The target is a DNA-binding protein from Streptomyces, possibly a single domain of it. Its binding site is mostly helical and mixes hydrophobic side chains with polar and charged ones.

Target sequence: MASQHLRPGHLTAEQTRQVLGITAGALRQLVYRGQLTRSGGTERHPCYAVADVTALVFKRRERKVA

The binder is an antibody Fv, with heavy (HC) and light (LC) chains each numbered sequentially. Residues without a chain label belong to the target.

Starting sequences: VH: QITLKESGPTLVKPTQTLTLTCTFSGFSLDTGGIAISWIRQPPGKALEWLASIYSEDVNFYNPSLKSRLTVTKDTSKNQVVLTMTNMDPVDTATYYCARLDNLILDYWGQGTLVTVSS VL: DIQMTQSPSSLSTSVGDRVTITCRASQDIGKLLAWYQQKPGKAPKLLIYDASRLQSGVASRFSGSGSGTDFTFTISSLQPEDVATYFCQQLLTEEGTFGQGTKLEIK

A model of the two together, with the target as the first chain:
Amino acid sequence: MASQHLRPGHLTAEQTRQVLGITAGALRQLVYRGQLTRSGGTERHPCYAVADVTALVFKRRERKVA
Amino acid sequence: QITLKESGPTLVKPTQTLTLTCTFSGFSLDTGGIAISWIRQPPGKALEWLASIYSEDVNFYNPSLKSRLTVTKDTSKNQVVLTMTNMDPVDTATYYCARLDNLILDYWGQGTLVTVSS
Amino acid sequence: DIQMTQSPSSLSTSVGDRVTITCRASQDIGKLLAWYQQKPGKAPKLLIYDASRLQSGVASRFSGSGSGTDFTFTISSLQPEDVATYFCQQLLTEEGTFGQGTKLEIK
């Protein structure tokens, strides 16, 4: 259970959703489609690298500019 | 209309704890991708990020200052509070709160000068 | 840590002149860079984000370009109200490192 200690440079699923501004379902779809890959944690408590989440914020902003 | 305003003491003695409040309106921290960031600027020097808070469980601190910083929020008052322990004259700076919108600091408070002096 | 190096540190020029300021990142940050204007005694104002995108309400004489490690900020025709310090910020990490700034003055 990784919920007690978060590795430096990593986010929980809840933290990732808050940074990206998306729902749990949308996060599941990003992961399912390979647009974001788990970098740690367990299947029930996944973690994601801050750098990967940050890059995805940038990519999603590019699509919203219209 | 989005606004942010810093409040707290303007003079602090060395070793004391600084507590600053950011009061904001026109947006909610419950909105995804939105946070409040604290940034300081020593007179004539570069801006330095201190902390960002998305929620009680999602907050980030400048690693060089992490042991001295705590950021909390009071959703009922649209306020975020920064606490910085063991103040020193080198911490004299203007302290800003700003809205972080998808990693962009788009709205800033006016700032408050905090002087740390005997 | 990502270091941001601005040049020049100060610049004195005439109304109507073209102004160019550069920012260099110590590692590849893609287009994740913002430019700010700060007038004396005032809070910073966001001008440009994602290297080249103009923030709403910002005059079109301001522009930005670049990607990777080298970025340029331009004022096409300097106006008296543009006297300020300008600085960049990397947007790749939560630390959001700022450049040291470029102080712009009018002769």

All structures and binding effects here are computed rather than measured, and may be mistaken. Each design is compared with the reference, the best design so far.

## Design 1: HC 56

HC glutamate 56 to lysine changes CDR-H2. The starting Fv has no reliable pose, so the glutamate's contacts are unknown. Predicted affinity is higher, and this becomes the reference. HC Lys56 rests against Gln18, so its longer chain or reversed charge may suit this spot.

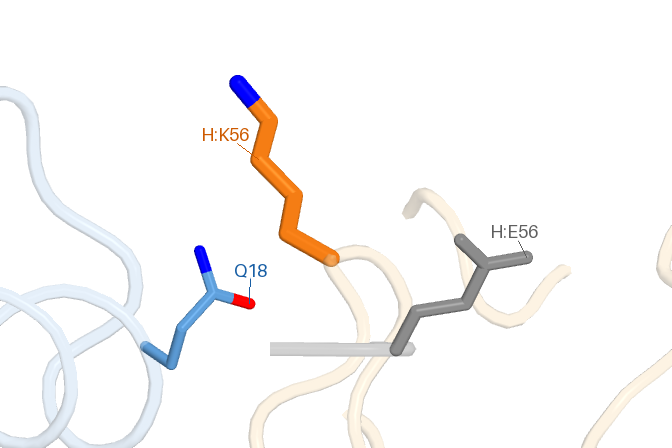
HC glutamate 56 to lysine beside Gln18, with the old binder overlaid on the new pose, the old side chain gray, the new orange and the target blue. Only one of the repeated predictions is pictured each time, with dashes for its possible hydrogen bonds; only those that persist from model to model count as bonds in the text.

## Design 2: HC 60

HC phenylalanine 60 to tyrosine alters a CDR-H2 ring lying against Leu11, Gln15 and Val19. The swap is predicted to be severely damaging and is dropped. No reliable pose remains, perhaps because this largely nonpolar patch cannot accommodate a hydroxyl.

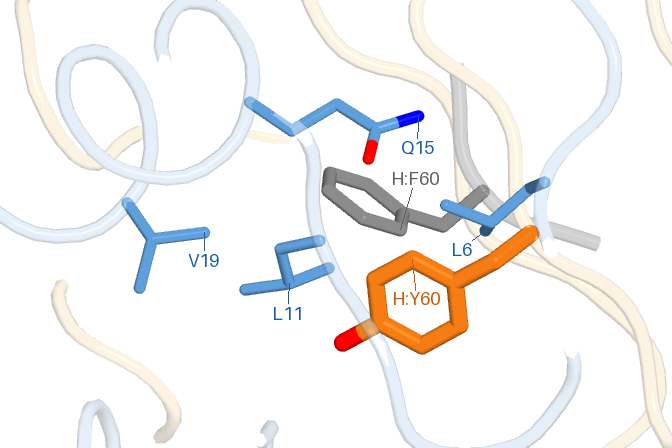
HC phenylalanine 60 to tyrosine, with Leu6, Leu11, Gln15 and Val19.

## Design 3: HC 30 and LC 94

HC aspartate 30 to serine, in CDR-H1, accompanies LC glutamate 94 to leucine, in CDR-L3. The aspartate has no lasting target contact, and the glutamate grazes Leu11 and Val50. The pair is predicted to improve binding, and both are kept. Their contacts are unchanged. Leucine may suit those nonpolar neighbours better than a carboxylate does, but either swap could be responsible.

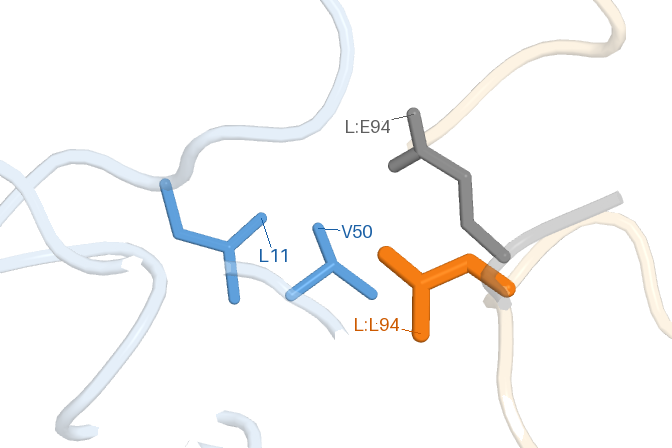
LC glutamate 94 to leucine, with Leu11 and Val50.

## Design 4: HC 101

HC aspartate 101 to tyrosine replaces a CDR-H3 residue with no consistent target contact. Predicted affinity is lower, so the aspartate stays. The tyrosine only brushes Lys64, which does not explain the loss.

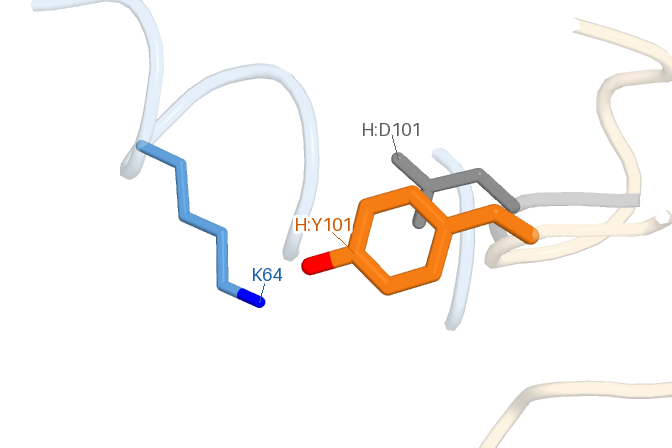
HC aspartate 101 to tyrosine, with Lys64.

## Design 5: HC 33 and LC 94

HC glycine 33 to leucine comes with LC leucine 94 to asparagine. The CDR-H1 glycine skims Gln18, Val19 and Gly21, while LC Leu94 grazes Leu11 and Val50. The pair is predicted to impair binding greatly and is discarded. The Fv can no longer be placed reliably. Crowding at HC 33 or added polarity at LC 94 could be the cause.

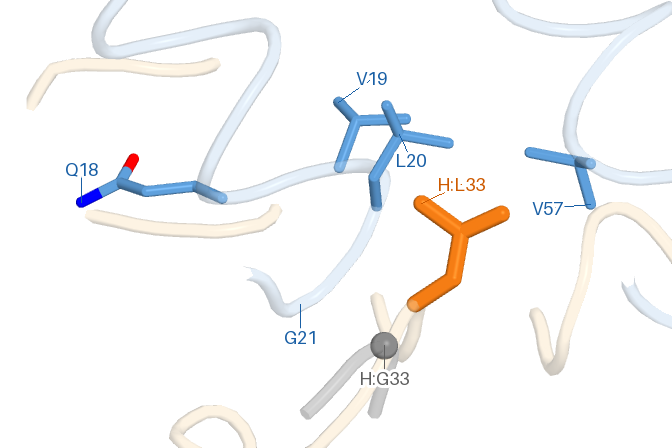
HC glycine 33 to leucine, with Gln18, Val19, Leu20, Gly21 and Val57.

## Design 6: HC 54 and 103

The swaps are HC tyrosine 54 to leucine and HC leucine 103 to methionine. In CDR-H2, HC Tyr54 covers Gln18 and Val19; in CDR-H3, HC Leu103 meets Val19, Thr54 and Val57. Predicted affinity is far lower, and the reference stands. The pose becomes uncertain, possibly because both swaps disturb the fit around Val19.

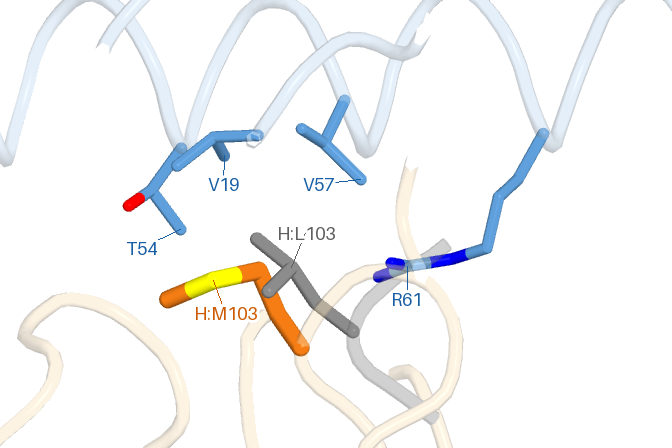
HC leucine 103 to methionine, with Val19, Thr54, Val57 and Arg61.

## Design 7: HC 33 and 54

HC glycine 33 to leucine joins HC tyrosine 54 to methionine, changing two neighbours of Gln18 and Val19. This is predicted to be highly damaging, and neither is kept. No dependable pose emerges. Both designs with HC Leu33 fare poorly, suggesting limited room, though losing the aromatic ring may also matter.

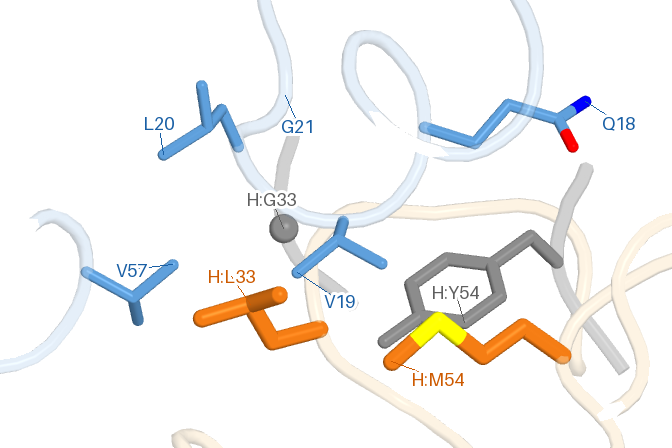
HC glycine 33 to leucine and HC tyrosine 54 to methionine, with Gln18, Val19, Leu20, Gly21 and Val57.

## Design 8: HC 33 and 54

At the same positions beside Gln18 and Val19, the swaps are HC glycine 33 to asparagine and HC tyrosine 54 to tryptophan. Predicted affinity is much lower, so both are dropped. Tryptophan keeps the tyrosine's partners, and asparagine adds a faint touch on Leu20. The contacts explain little, though the larger residues may strain the fit.

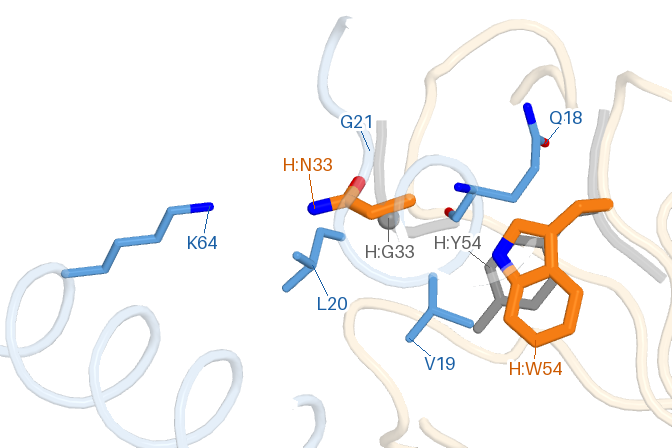
HC tyrosine 54 to tryptophan and HC glycine 33 to asparagine, with Gln18, Val19, Leu20, Gly21 and Lys64.

## Design 9: HC 58 and 104

HC valine 58 to leucine is paired with HC isoleucine 104 to aspartate. The CDR-H2 valine sits against Glu14, Gln15 and Gln18, and the CDR-H3 isoleucine against Arg61. The pair is predicted to impair binding severely and is set aside.

HC Asp104 forms a salt bridge with Arg61, HC Gly33 gains a backbone hydrogen bond to Gln18, and LC Leu94 settles onto Leu11. However, HC Leu58 misses Glu14 and HC Leu103 leaves Val19. Lost packing and the cost of stripping water from a charge may outweigh the gains.

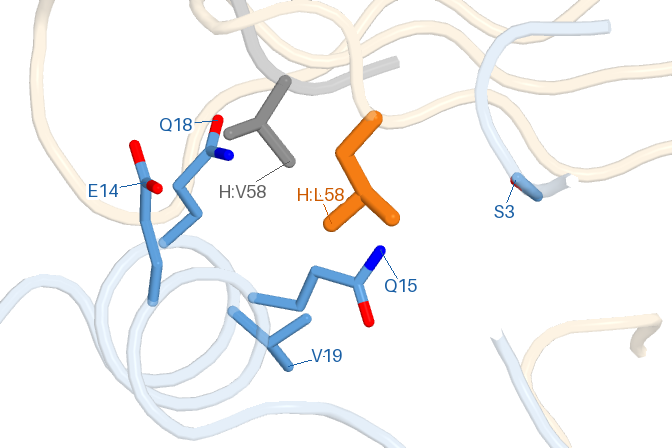
HC valine 58 to leucine, with Ser3, Glu14, Gln15, Gln18 and Val19.

## Design 10: HC 36 and LC 92

HC isoleucine 36 to valine comes with LC leucine 92 to alanine. The CDR-H1 isoleucine has no persistent target contact; the CDR-L3 leucine touches Ala51 and hydrogen-bonds through its backbone to Thr54. The combination is predicted to be strongly advantageous and becomes the reference. LC Ala92 keeps the hydrogen bond but loses Ala51, and HC Val36 gains no contact. Reduced crowding, at the interface or within the Fv, is plausible, but neither swap is tested alone.

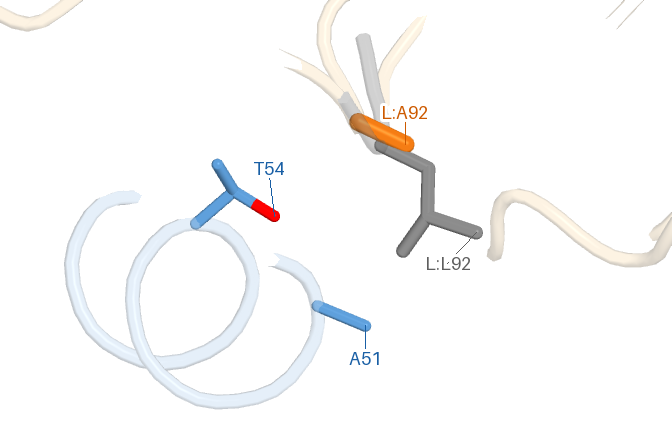
LC leucine 92 to alanine, with Ala51 and Thr54.

## Design 11: LC 92

LC alanine 92 to valine enlarges the residue whose backbone bonds to Thr54. The swap is predicted to be tolerated, without clear gain, so alanine stays. Valine keeps the bond and reaches Ala51, while LC Leu32 loses contact with Thr54. These changes may cancel.

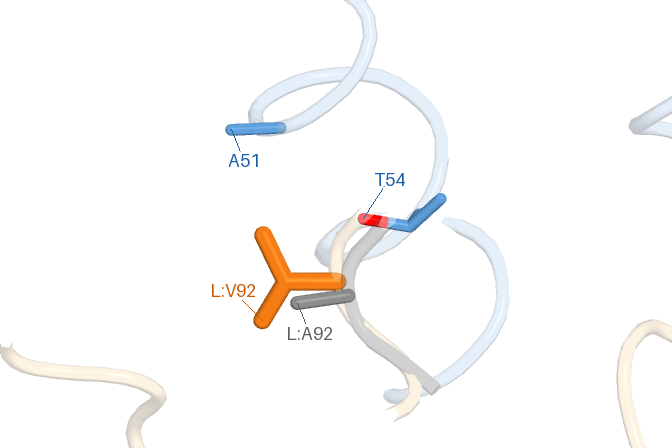
LC alanine 92 to valine, with Ala51 and Thr54.

## Design 12: HC 58

HC valine 58 to histidine changes the side chain facing Glu14, Gln15 and Gln18. Predicted affinity is far lower, and valine is retained. Histidine keeps all three partners and adds a hydrogen bond to Glu14, so the contacts alone do not explain the result. A polar ring may fit this helix less well than a branched aliphatic group.

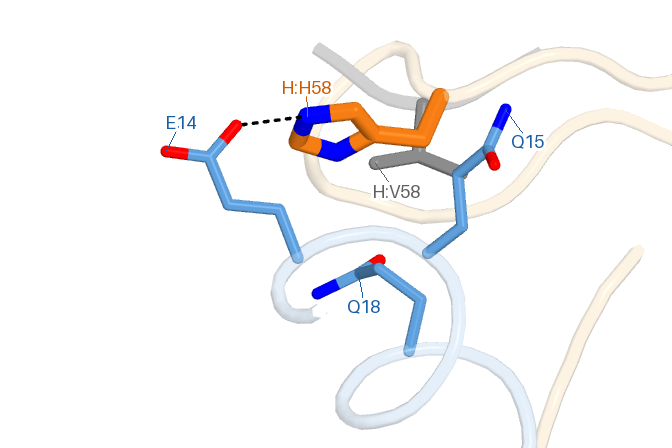
HC valine 58 to histidine, with Glu14, Gln15 and Gln18.

## Design 13: HC 103 and 104

HC leucine 103 to phenylalanine accompanies HC isoleucine 104 to leucine. HC Leu103 contacts Val19, Thr54 and Val57, and HC Ile104 contacts Arg61. The pair is predicted to be damaging and is not kept.

HC Phe103 adds Val53, and HC Leu104 trades Arg61 for Phe58. HC Asn102 and LC Leu32 gain packing, but LC Lys31 leaves Phe58. Arg61 also loses its hydrogen bond with the HC Asn102 backbone and its salt bridge with LC Asp50, which may cost more than the new packing returns.

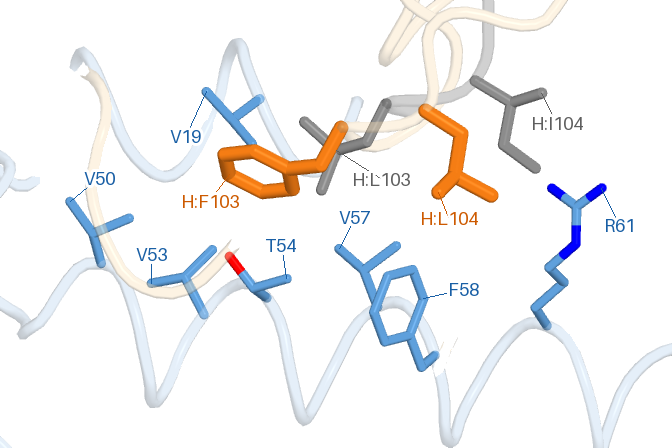
HC leucine 103 to phenylalanine and HC isoleucine 104 to leucine, with Val19, Val50, Val53, Thr54, Val57, Phe58 and Arg61.

## Design 14: HC 54 and 103

HC tyrosine 54 to histidine changes the ring over Gln18 and Val19, while HC leucine 103 to isoleucine moves a branch beside Val19, Thr54 and Val57. Together they are predicted to impair binding greatly, leaving the reference in place.

Both keep their partners, and HC Ile103 adds Val53. The Arg61 salt bridge shifts from LC Asp50 to HC Asp101, HC Asn102 exchanges Arg61 for Val19 and Val57, and LC Lys31 leaves Phe58. The same losses occur in design 13, suggesting that shape at HC 103 organizes this network, though the histidine may contribute.

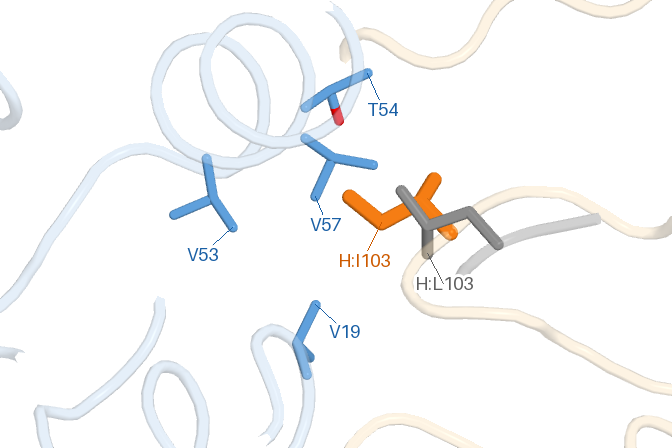
HC leucine 103 to isoleucine, with Val19, Val53, Thr54 and Val57.

## Design 15: HC 58

HC valine 58 to isoleucine adds one carbon against Glu14, Gln15 and Gln18. Predicted affinity is essentially unchanged, and the reference keeps valine. The contacts persist, probably because isoleucine shares valine's beta branch, which leucine and histidine lack.

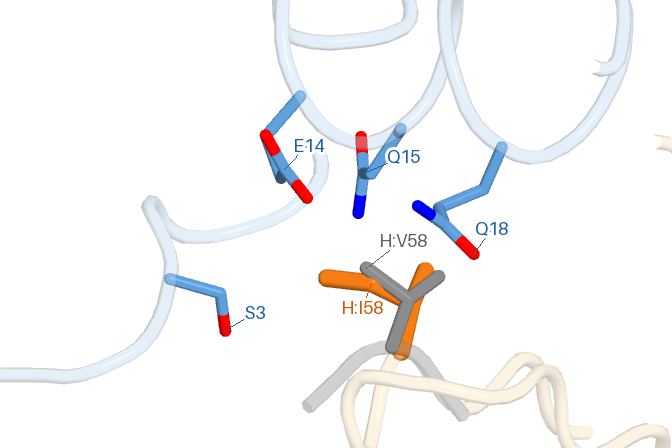
HC valine 58 to isoleucine, with Ser3, Glu14, Gln15 and Gln18.

## Design 16: HC 33 and 54

HC glycine 33 to asparagine and HC tyrosine 54 to tryptophan, both beside Gln18 and Val19, are now made in the current reference. They are again predicted to be very damaging and are dropped. Their contacts match design 8, while HC Asn102 gains packing against Arg61 and LC Leu32 leaves Thr54. The repeated result suggests a local mismatch that the swaps of design 10 do not relieve.

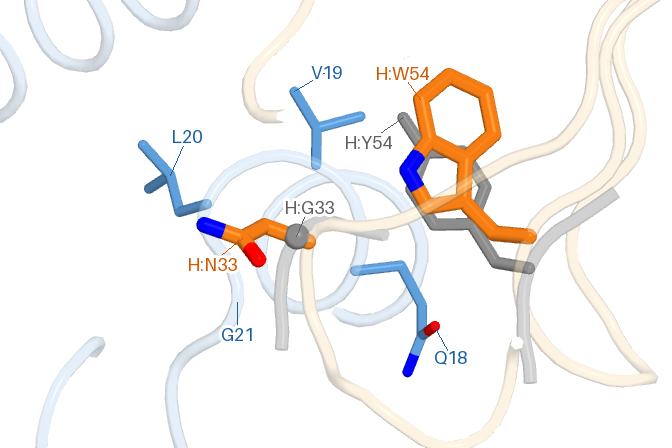
HC tyrosine 54 to tryptophan and HC glycine 33 to asparagine, with Gln18, Val19, Leu20 and Gly21.

## What the predictions favor

Design 10 is the best overall, with far higher predicted affinity than the start and a confidently modelled interface. It carries HC Ser30, HC Val36, HC Lys56, LC Ala92 and LC Leu94.

Final sequences: VH: QITLKESGPTLVKPTQTLTLTCTFSGFSLSTGGIAVSWIRQPPGKALEWLASIYSKDVNFYNPSLKSRLTVTKDTSKNQVVLTMTNMDPVDTATYYCARLDNLILDYWGQGTLVTVSS VL: DIQMTQSPSSLSTSVGDRVTITCRASQDIGKLLAWYQQKPGKAPKLLIYDASRLQSGVASRFSGSGSGTDFTFTISSLQPEDVATYFCQQLATLEGTFGQGTKLEIK

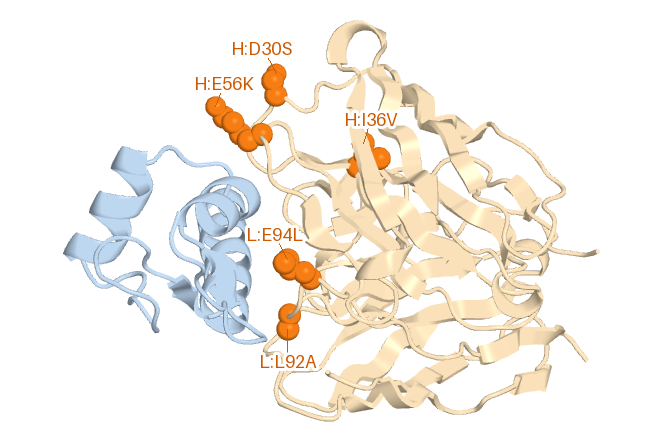
The final complex, with the target pale blue, the binder pale orange and side chains that differ from the start as orange spheres.

From Leu11 to Val19, the predictions favor phenylalanine at HC 60, valine or isoleucine at HC 58, and lysine over glutamate at HC 56. Paired swaps also support glycine at HC 33 and tyrosine at HC 54.

Along the helix bearing Thr54, Phe58 and Arg61, they favor aliphatic packing by HC Leu103 and HC Ile104, with Arg61 held by LC Asp50 and the HC Asn102 backbone. LC Lys31 and LC Leu32 cover Phe58, LC Tyr49 flanks Arg61, and LC Arg53 reaches Val65. Alanine or valine suffices at LC 92, whose backbone bonds to Thr54.

The predictions argue against tyrosine at HC 60 or HC 101, histidine at HC 58, probably any added bulk at HC 33, and new contacts gained at the expense of those around Val19 and Arg61.